The target, a tetratricopeptide repeat protein from Bradyrhizobium: METRLGLEHYNRGSYGLSQRYLKDAVEKSPKDLTAWIGLAASYDRLRCFDLADQAYAQAIQLGGETVQILNDQGYSYMLRGNLSAARRKFEKAYSLDPGNPVIANNLKLLNGSRRFIERPPNNQP

The starting binder, a 64-residue minibinder with three helices: MLTEEEVKLLKKILKEELEKAAEDDPEIKKHNEESIKKMIEEIKKSPDGIPYFNIMLQKNGYKL

Modelled complex:
């Protein structure tokens, strides 16, 4: 119940409310994997990265390094500016779920962020 | 890597993004300010600084 409400707030961009509902959810049900993942994602959007890492660790302990968790961790590293760690997480997620458009888009964003790669020398406009 | 003007803009973008996301939660805002300060210092020293700045500009609708 709290998990569903927290995720609804997350989807609306109300990350403070999402975090509050999902924190309550994991306190009441510490094995609720969905709530831990949502809590981690909420902390990422709030840039509370230490708390996000703690929530990811709980989620991994419960359900392992799933495609969703790996992709979410990649995005978390991207938000904090650790782009090499982000790439490693996205690439691992992509190897487990090839062709996933969300993961592919995240990798595309990382690849396009480097100025010297955007225009090959021999491909003049 | 980043110029002082680019660092100032990045800090402004991050603060504005977090003020919107935190919905006036003072405990979250305090934690975010500490996190931003640490992250800015790391970004200033990182080879990922320019790519990160480009990502943050793109996410926030800026053009370069």
């Amino acid at each position: 119940m709290e998990t569903r409400l927290g995720l609804e707030h997350y989807n609306r961009g109300s990350y403070g409310l999402s975090q509050r509902y999902l924190k309550d959810a994991v306190e009441k049900s510490p094995k609720d994997l969905t709530a831990w993942i949502g809590l981690a994602a909420s902390y990422d959007r709030l840039r509370c990265f230490d708390l996000a890492d703690q929530a990811y660790a709980q989620a991994i302990q419960l359900g392992g390094e799933t495609v969703q968790i790996l992709n979410d961790q990649g995005y978390s590293y991207m938000l904090r500016g650790n782009l090499s760690a982000a790439r490693r997480k996205f690439e691992k997620a992509y190897s487990l779920d090839p062709g996933n458009p969300v993961i592919a888009n995240n990798l595309k964003l990382l690849n396009g962020s480097r100025r010297f790669i955007e225009r090959p020398p021999n491909n003049q406009p | 890597m980043l110029t002082e003007e680019e660092v100032k803009l990045l800090k402004k973008i991050l603060k504005e993004e977090l003020e919107k996301a935190a919905e006036d939660d003072p405990e979250i805002k305090k934690h975010n300010e500490e996190s931003i300060k640490k992250m800015i210092e790391e970004i200033k020293k990182s080879p990922d600084g320019i790519p990160y700045f480009n990502i943050m500009l793109q996410k926030n609708g800026y053009k370069l």

The site offered a charged patch, where target R45 and R47 flank target L46, and a largely nonpolar surface formed by target M78, L79, L83 and L109. In the starting model, the binder's first two helices met the charged patch and its third lay along the nonpolar surface. Below, target residues are always labelled as such, and all others are the binder's.

All structures here were predicted, and all outcomes came from scoring their interfaces rather than from measurement.

## Design 1: E17D

E17D, in the first helix, left predicted affinity essentially unchanged. Glutamate had formed a salt bridge with target R47, and aspartate kept it despite being one methylene shorter. The starting binder remained the current lead.

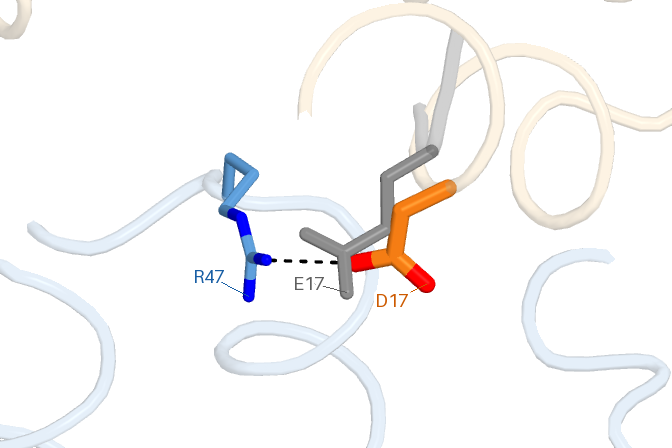
E17D beside target R47, with the old side chain gray, the new one orange and target residues blue. These views use one predicted model apiece and draw its polar contacts as dashes; the description keeps to bonds found in a majority of the models.

## Design 2: Y52L

With Y52L in the third helix, the binder was predicted to bind more weakly. Tyrosine had hydrogen-bonded to target R47 and the backbone of target L79, while resting against target L79 and G81. Leucine's side chain cannot hydrogen-bond, which may explain the loss, but the variant could not be placed reliably enough to read its contacts.

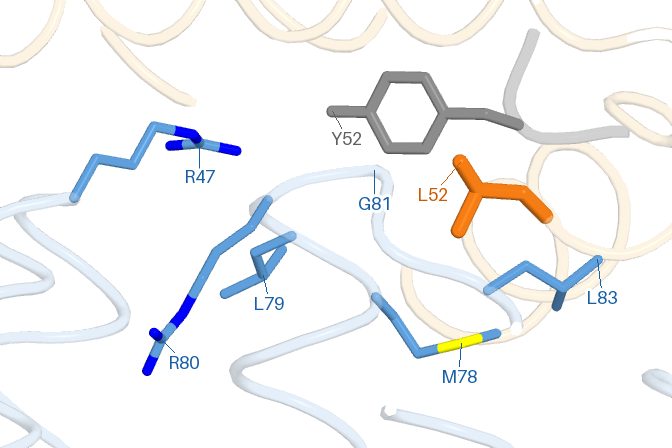
Y52L among target R47, M78, L79, G81 and L83.

## Design 3: D48V

Predicted affinity decreased with D48V, in the loop before the third helix. Aspartate had lain against target L83 and hydrogen-bonded to its backbone. Valine's branched, nonpolar side chain offers no such bond. That is a plausible cost, although the new binding mode was uncertain.

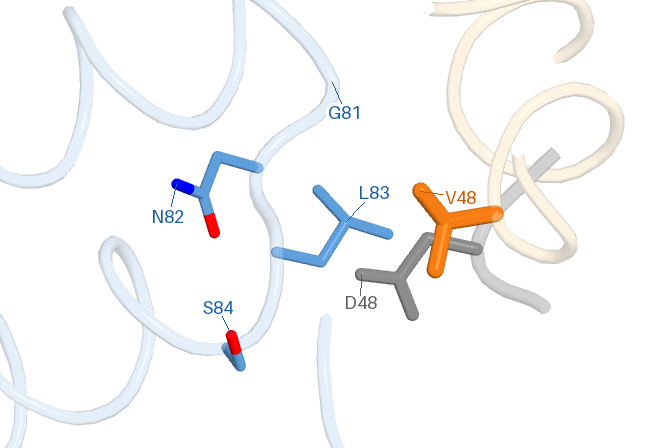
D48V near target G81, N82, L83 and S84.

## Design 4: I43E

The second-helix substitution I43E was far inferior by the score. Isoleucine had only grazed target R80 and G81, so direct contacts hardly account for so large a drop. A charge here might have disturbed the binder's own packing, but the variant gave no dependable pose in which to check.

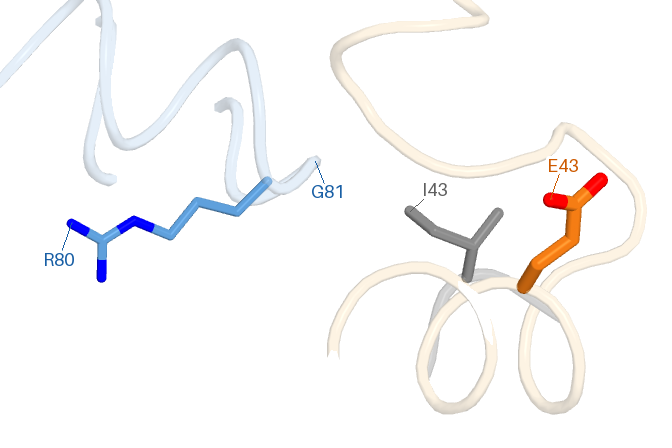
I43E near target R80 and G81, with the variant laid onto the earlier design's pose.

## Design 5: E6R

E6R reversed a charge in the first helix with little effect on predicted affinity. Glutamate had lacked a consistent partner, whereas arginine reached target P121. Touching this residue near the end of the target chain brought no evident benefit.

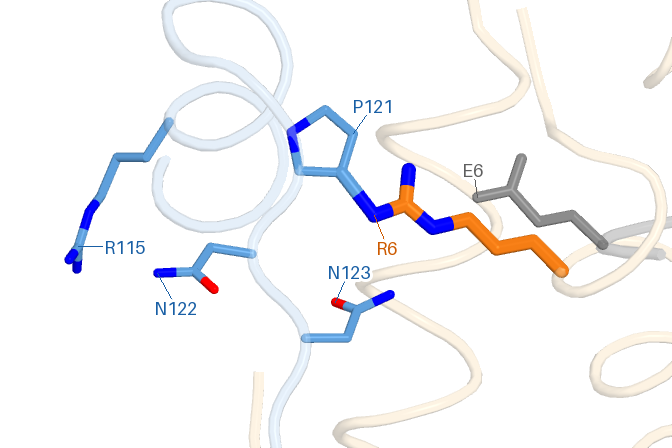
E6R with target R115, P121, N122 and N123.

## Design 6: L18G

L18G, also in the first helix, scored about level with the current lead. Leucine had packed against target L46 and R47, while glycine made no lasting contact. Elsewhere, H31 met target L51 and D48 bonded to the backbone of target S84, while I55 left target M78. Such gains and losses may have balanced out.

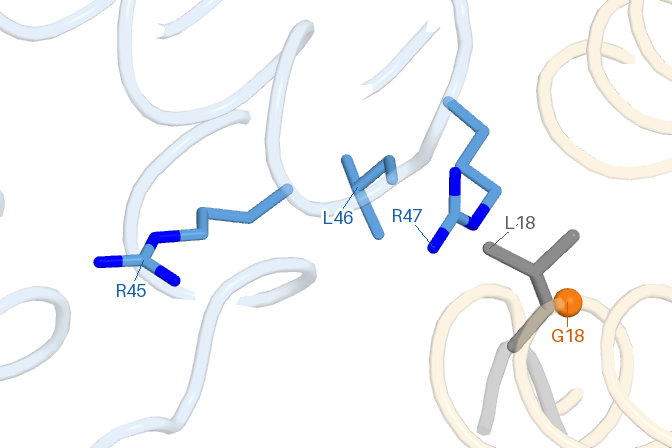
L18G opposite target R45, L46 and R47.

## Design 7: L18D

Predicted affinity held steady with L18D. Aspartate gave up leucine's packing and found no stable partner among the nearby target arginines, though H31 gained a hydrogen bond to the backbone of target R47. Together with the glycine result, this suggested that L18's contacts were dispensable.

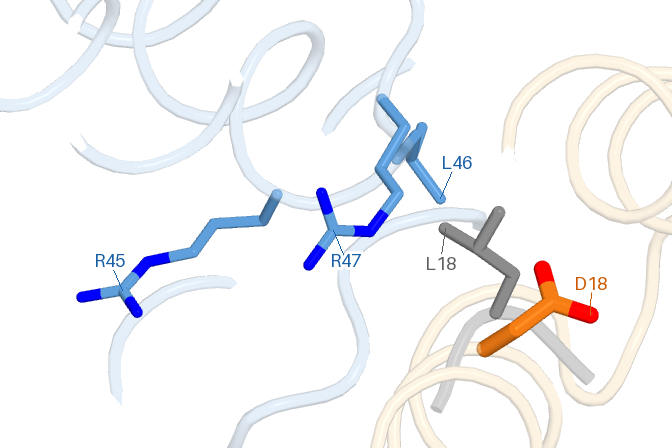
L18D beside target R45, L46 and R47.

## Design 8: I50T

I50T, early in the third helix, made no real difference to the score. Isoleucine had no persistent target contact, and the smaller, more polar threonine merely brushed target R119, so little was traded. The starting binder was still the current lead.

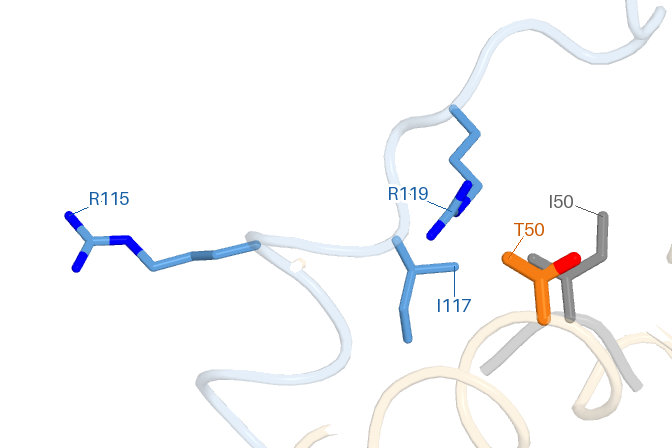
I50T near target R115, I117 and R119.

## Design 9: N32M

Predicted affinity increased with N32M, in the second helix. Asparagine had hydrogen-bonded to the backbone of target L46, and methionine packed against that residue instead. A polar group must shed water to form an interface bond, so covering a leucine with a flexible, nonpolar side chain may have been the better bargain. This design became the current lead.

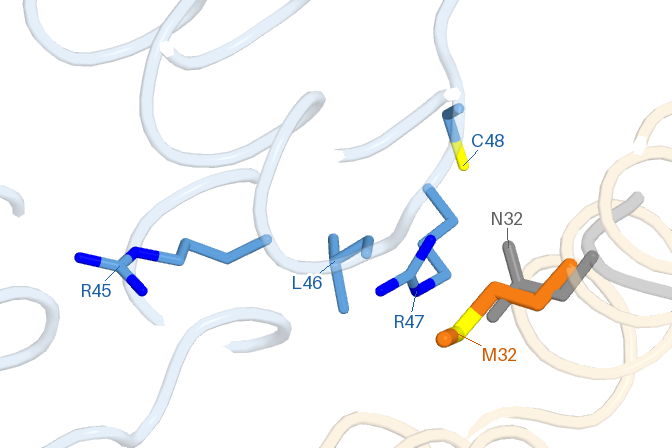
N32M with target R45, L46, R47 and C48.

## Design 10: P51D

Adding P51D in the third helix left predicted binding much as it was. Proline had touched target L83 and S113, and aspartate retained only the serine contact. Meanwhile M39 gained packing against target R47, perhaps offsetting the loss. The substitution was not kept.

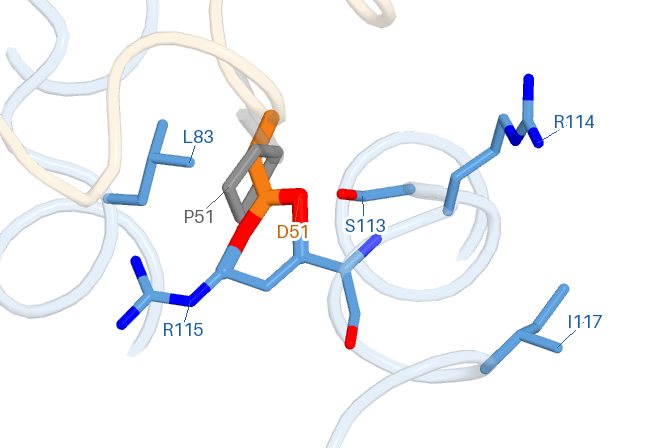
P51D near target L83, S113, R114 and R115.

## Design 11: M39Q

The design carrying M39Q, in the second helix, was predicted to bind more tightly. Methionine had rested on target R80, whereas glutamine hydrogen-bonded to target R47 and the backbones of target L79 and R80. An amide both donates and accepts hydrogen bonds, which probably suited this cluster of polar partners.

S35 also gained packing against target R47, while the E17 salt bridge and some packing by P51 and Y52 disappeared. The current lead now carried N32M and M39Q.

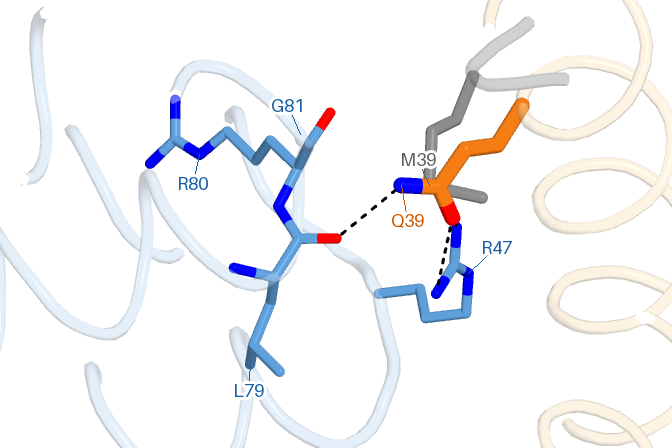
M39Q among target R47, L79, R80 and G81.

## Design 12: D48E

The loop substitution D48E was neither superior nor inferior by the score. In the current lead, aspartate only skimmed target G81 and L83. The longer glutamate packed against target L83 and bonded to its backbone, and P51 regained target S113. These added contacts yielded no clear advantage, and aspartate stayed.

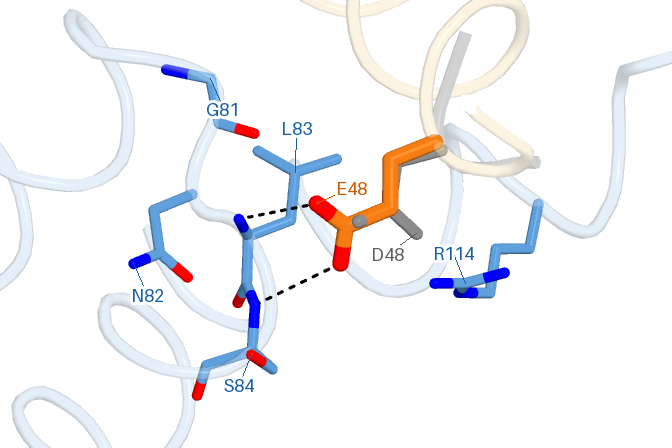
D48E with target G81, L83, S84 and R114.

## Design 13: E6A

E6A scarcely altered predicted affinity and was not carried forward. By this stage E6 formed a salt bridge with target R119, which alanine removed. An exposed salt bridge is often worth little, and renewed packing of D48 against target L83 and P51 against target S113 may also have compensated.

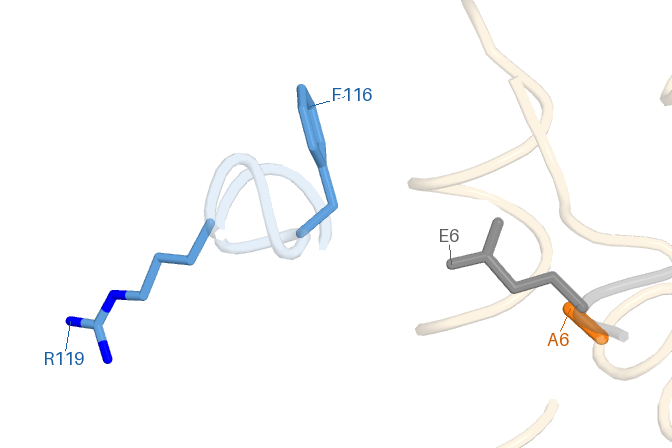
E6A near target F116 and R119.

## Design 14: M32Q

M32Q decreased predicted affinity. Methionine had packed against target L46 and R47; glutamine kept only the leucine contact and added a bond to its backbone. The binder shifted, with E17 and L18 engaging this patch as I28, H31 and I36 lost contacts there. Both amides tried at position 32 were inferior to methionine by the score, suggesting that nonpolar packing mattered more than the backbone bond.

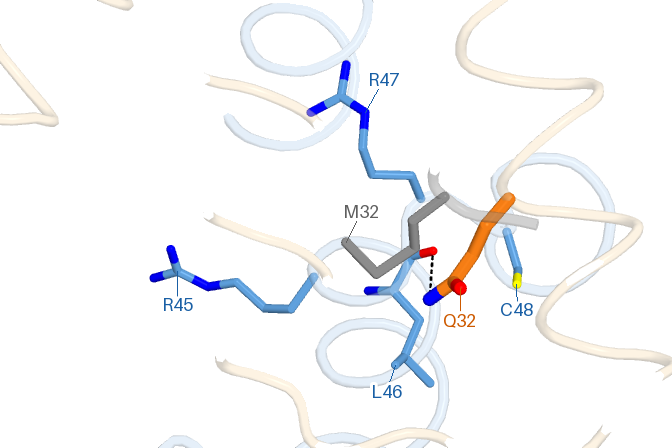
M32Q beside target R45, L46, R47 and C48.

## Design 15: Q58Y

With Q58Y in the third helix, the binder was predicted to bind about as tightly as before. Glutamine and tyrosine both lay against target L109, and the ring found no further partner. Added packing by D48 and P51 brought no apparent gain, so the current lead kept glutamine.

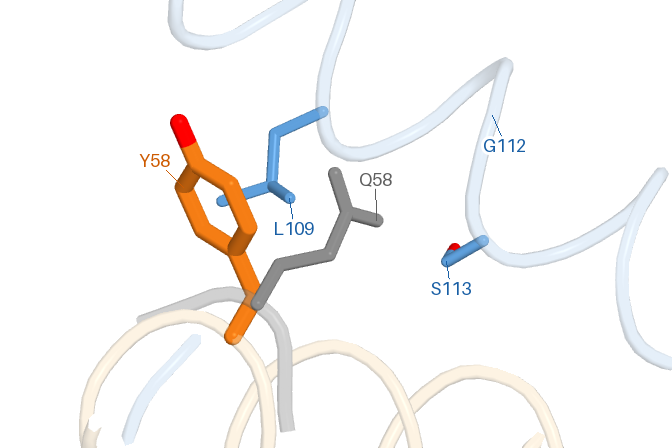
Q58Y near target L109, G112 and S113.

## Design 16: Y52L

Y52L, now made alongside M32 and Q39, was superior by the score. Tyrosine had bonded to the backbone of target L79 and touched target G81. Leucine instead settled against target M78 and L83, natural partners for a nonpolar side chain. The pose shifted: M1 and E6 engaged target R115 and E17 met target Y15, while I28, H31 and M32 lost some packing around target L46 to C48.

The same substitution had lowered predicted affinity in the starting binder. One possible explanation is that Q39 now bonded to target R47 and L79, tyrosine's original partners, freeing position 52 for packing. No design separated that effect from N32M's, however. Y52L joined the current lead.

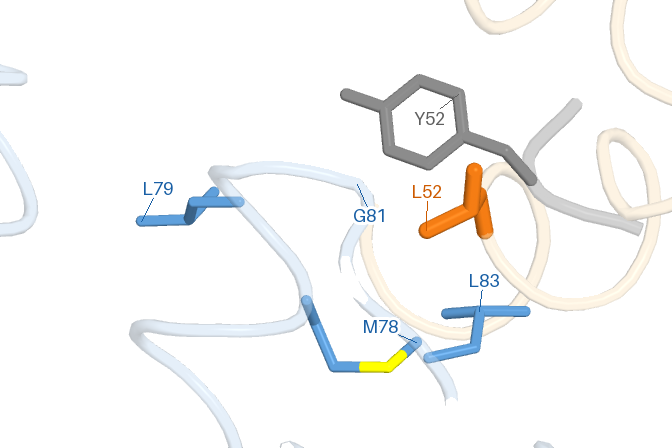
Y52L among target M78, L79, G81 and L83.

## Design 17: A22N

Predicted affinity decreased sharply with A22N, at the end of the first helix. Neither residue held a regular target contact, so the effect was probably indirect. Nearby, E23 lost its hydrogen bond to target S14 and D25 its salt bridge with target R20. L64 also left target F116, although S35 and I36 gained contacts with target R47. Asparagine favors helices less than alanine does and may have unsettled the adjoining loop.

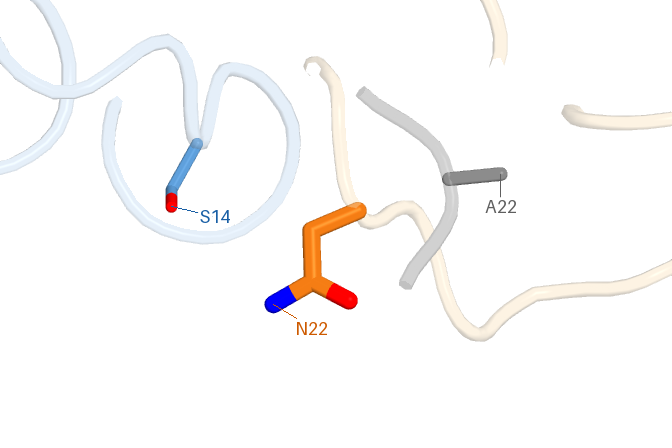
A22N near target S14.

## Design 18: D48E

Made on the current lead with L52, D48E increased predicted affinity and was kept. Aspartate and glutamate both packed against target L83, so the contacts do not explain the gain. The extra reach, neutral earlier, may have suited the shifted pose.

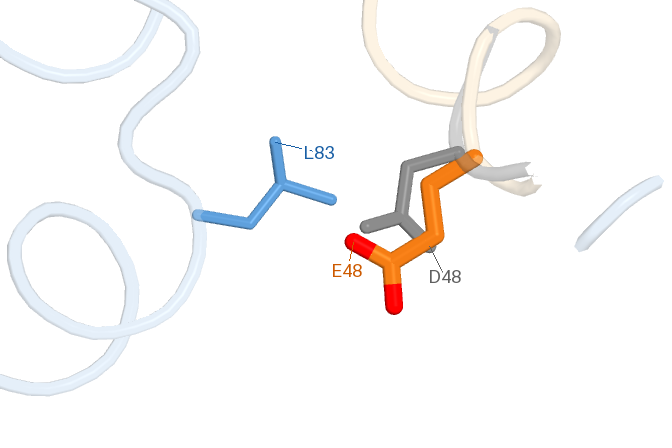
D48E beside target L83.

## Design 19: Q58K

The Q58K design was predicted to bind far more weakly. Glutamine by now hydrogen-bonded to target Y75, N105 and N106 as well as packing against target L109. Lysine preserved only the packing, perhaps because its charged tip cannot accept hydrogen bonds and is costly to bury. The binder also moved, with E6 and L9 leaving target I117 and E17 leaving target Y15. Glutamine was retained.

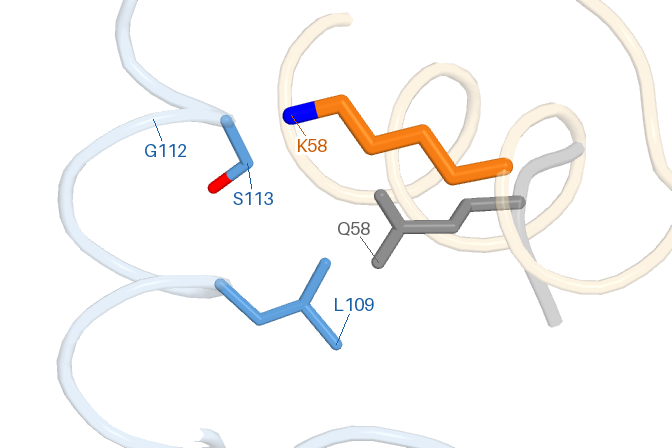
Q58K near target L109, G112 and S113, with the old binder laid onto the new pose.

## The final binder

Design 18 was the best overall. It combined N32M, M39Q, D48E and Y52L, had a confidently modelled interface, and was predicted to bind far more tightly than the starting binder.

Its sequence: MLTEEEVKLLKKILKEELEKAAEDDPEIKKHMEESIKKQIEEIKKSPEGIPLFNIMLQKNGYKL

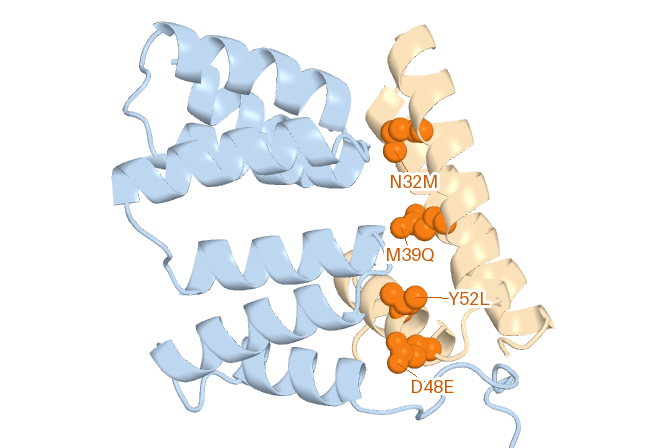
The final complex, with the target pale blue, the binder pale orange and side chains that differ from the start as orange spheres.

## What this target wants

The predictions favored nonpolar side chains against the target's nonpolar surfaces: methionine at binder position 32 on target L46 and, with M32 and Q39 present, leucine at 52 on target M78 and L83. In the final model, P51, I55 and M56 extended that packing, and F53 and L57 covered target I117, though only P51 among these was varied.

Where polar partners clustered, the models favored glutamine. Q39 linked target R47 to the backbone of target L79, and Q58 bonded to target Y75, N105 and N106; tyrosine at 58 was tolerated but tested only in an earlier pose. Position 48 did best with an acidic residue, ultimately glutamate. Substitutions at 6, 17, 18, 50 and 51 mattered little in the backgrounds where they were tried.

The predictions argued against glutamate at 43, lysine at 58 and asparagine at 22, and less strongly against valine at 48 and amides at 32. They also disfavored replacing Y52 with leucine before M32 and Q39 were in place, so that choice depended on the rest of the binder.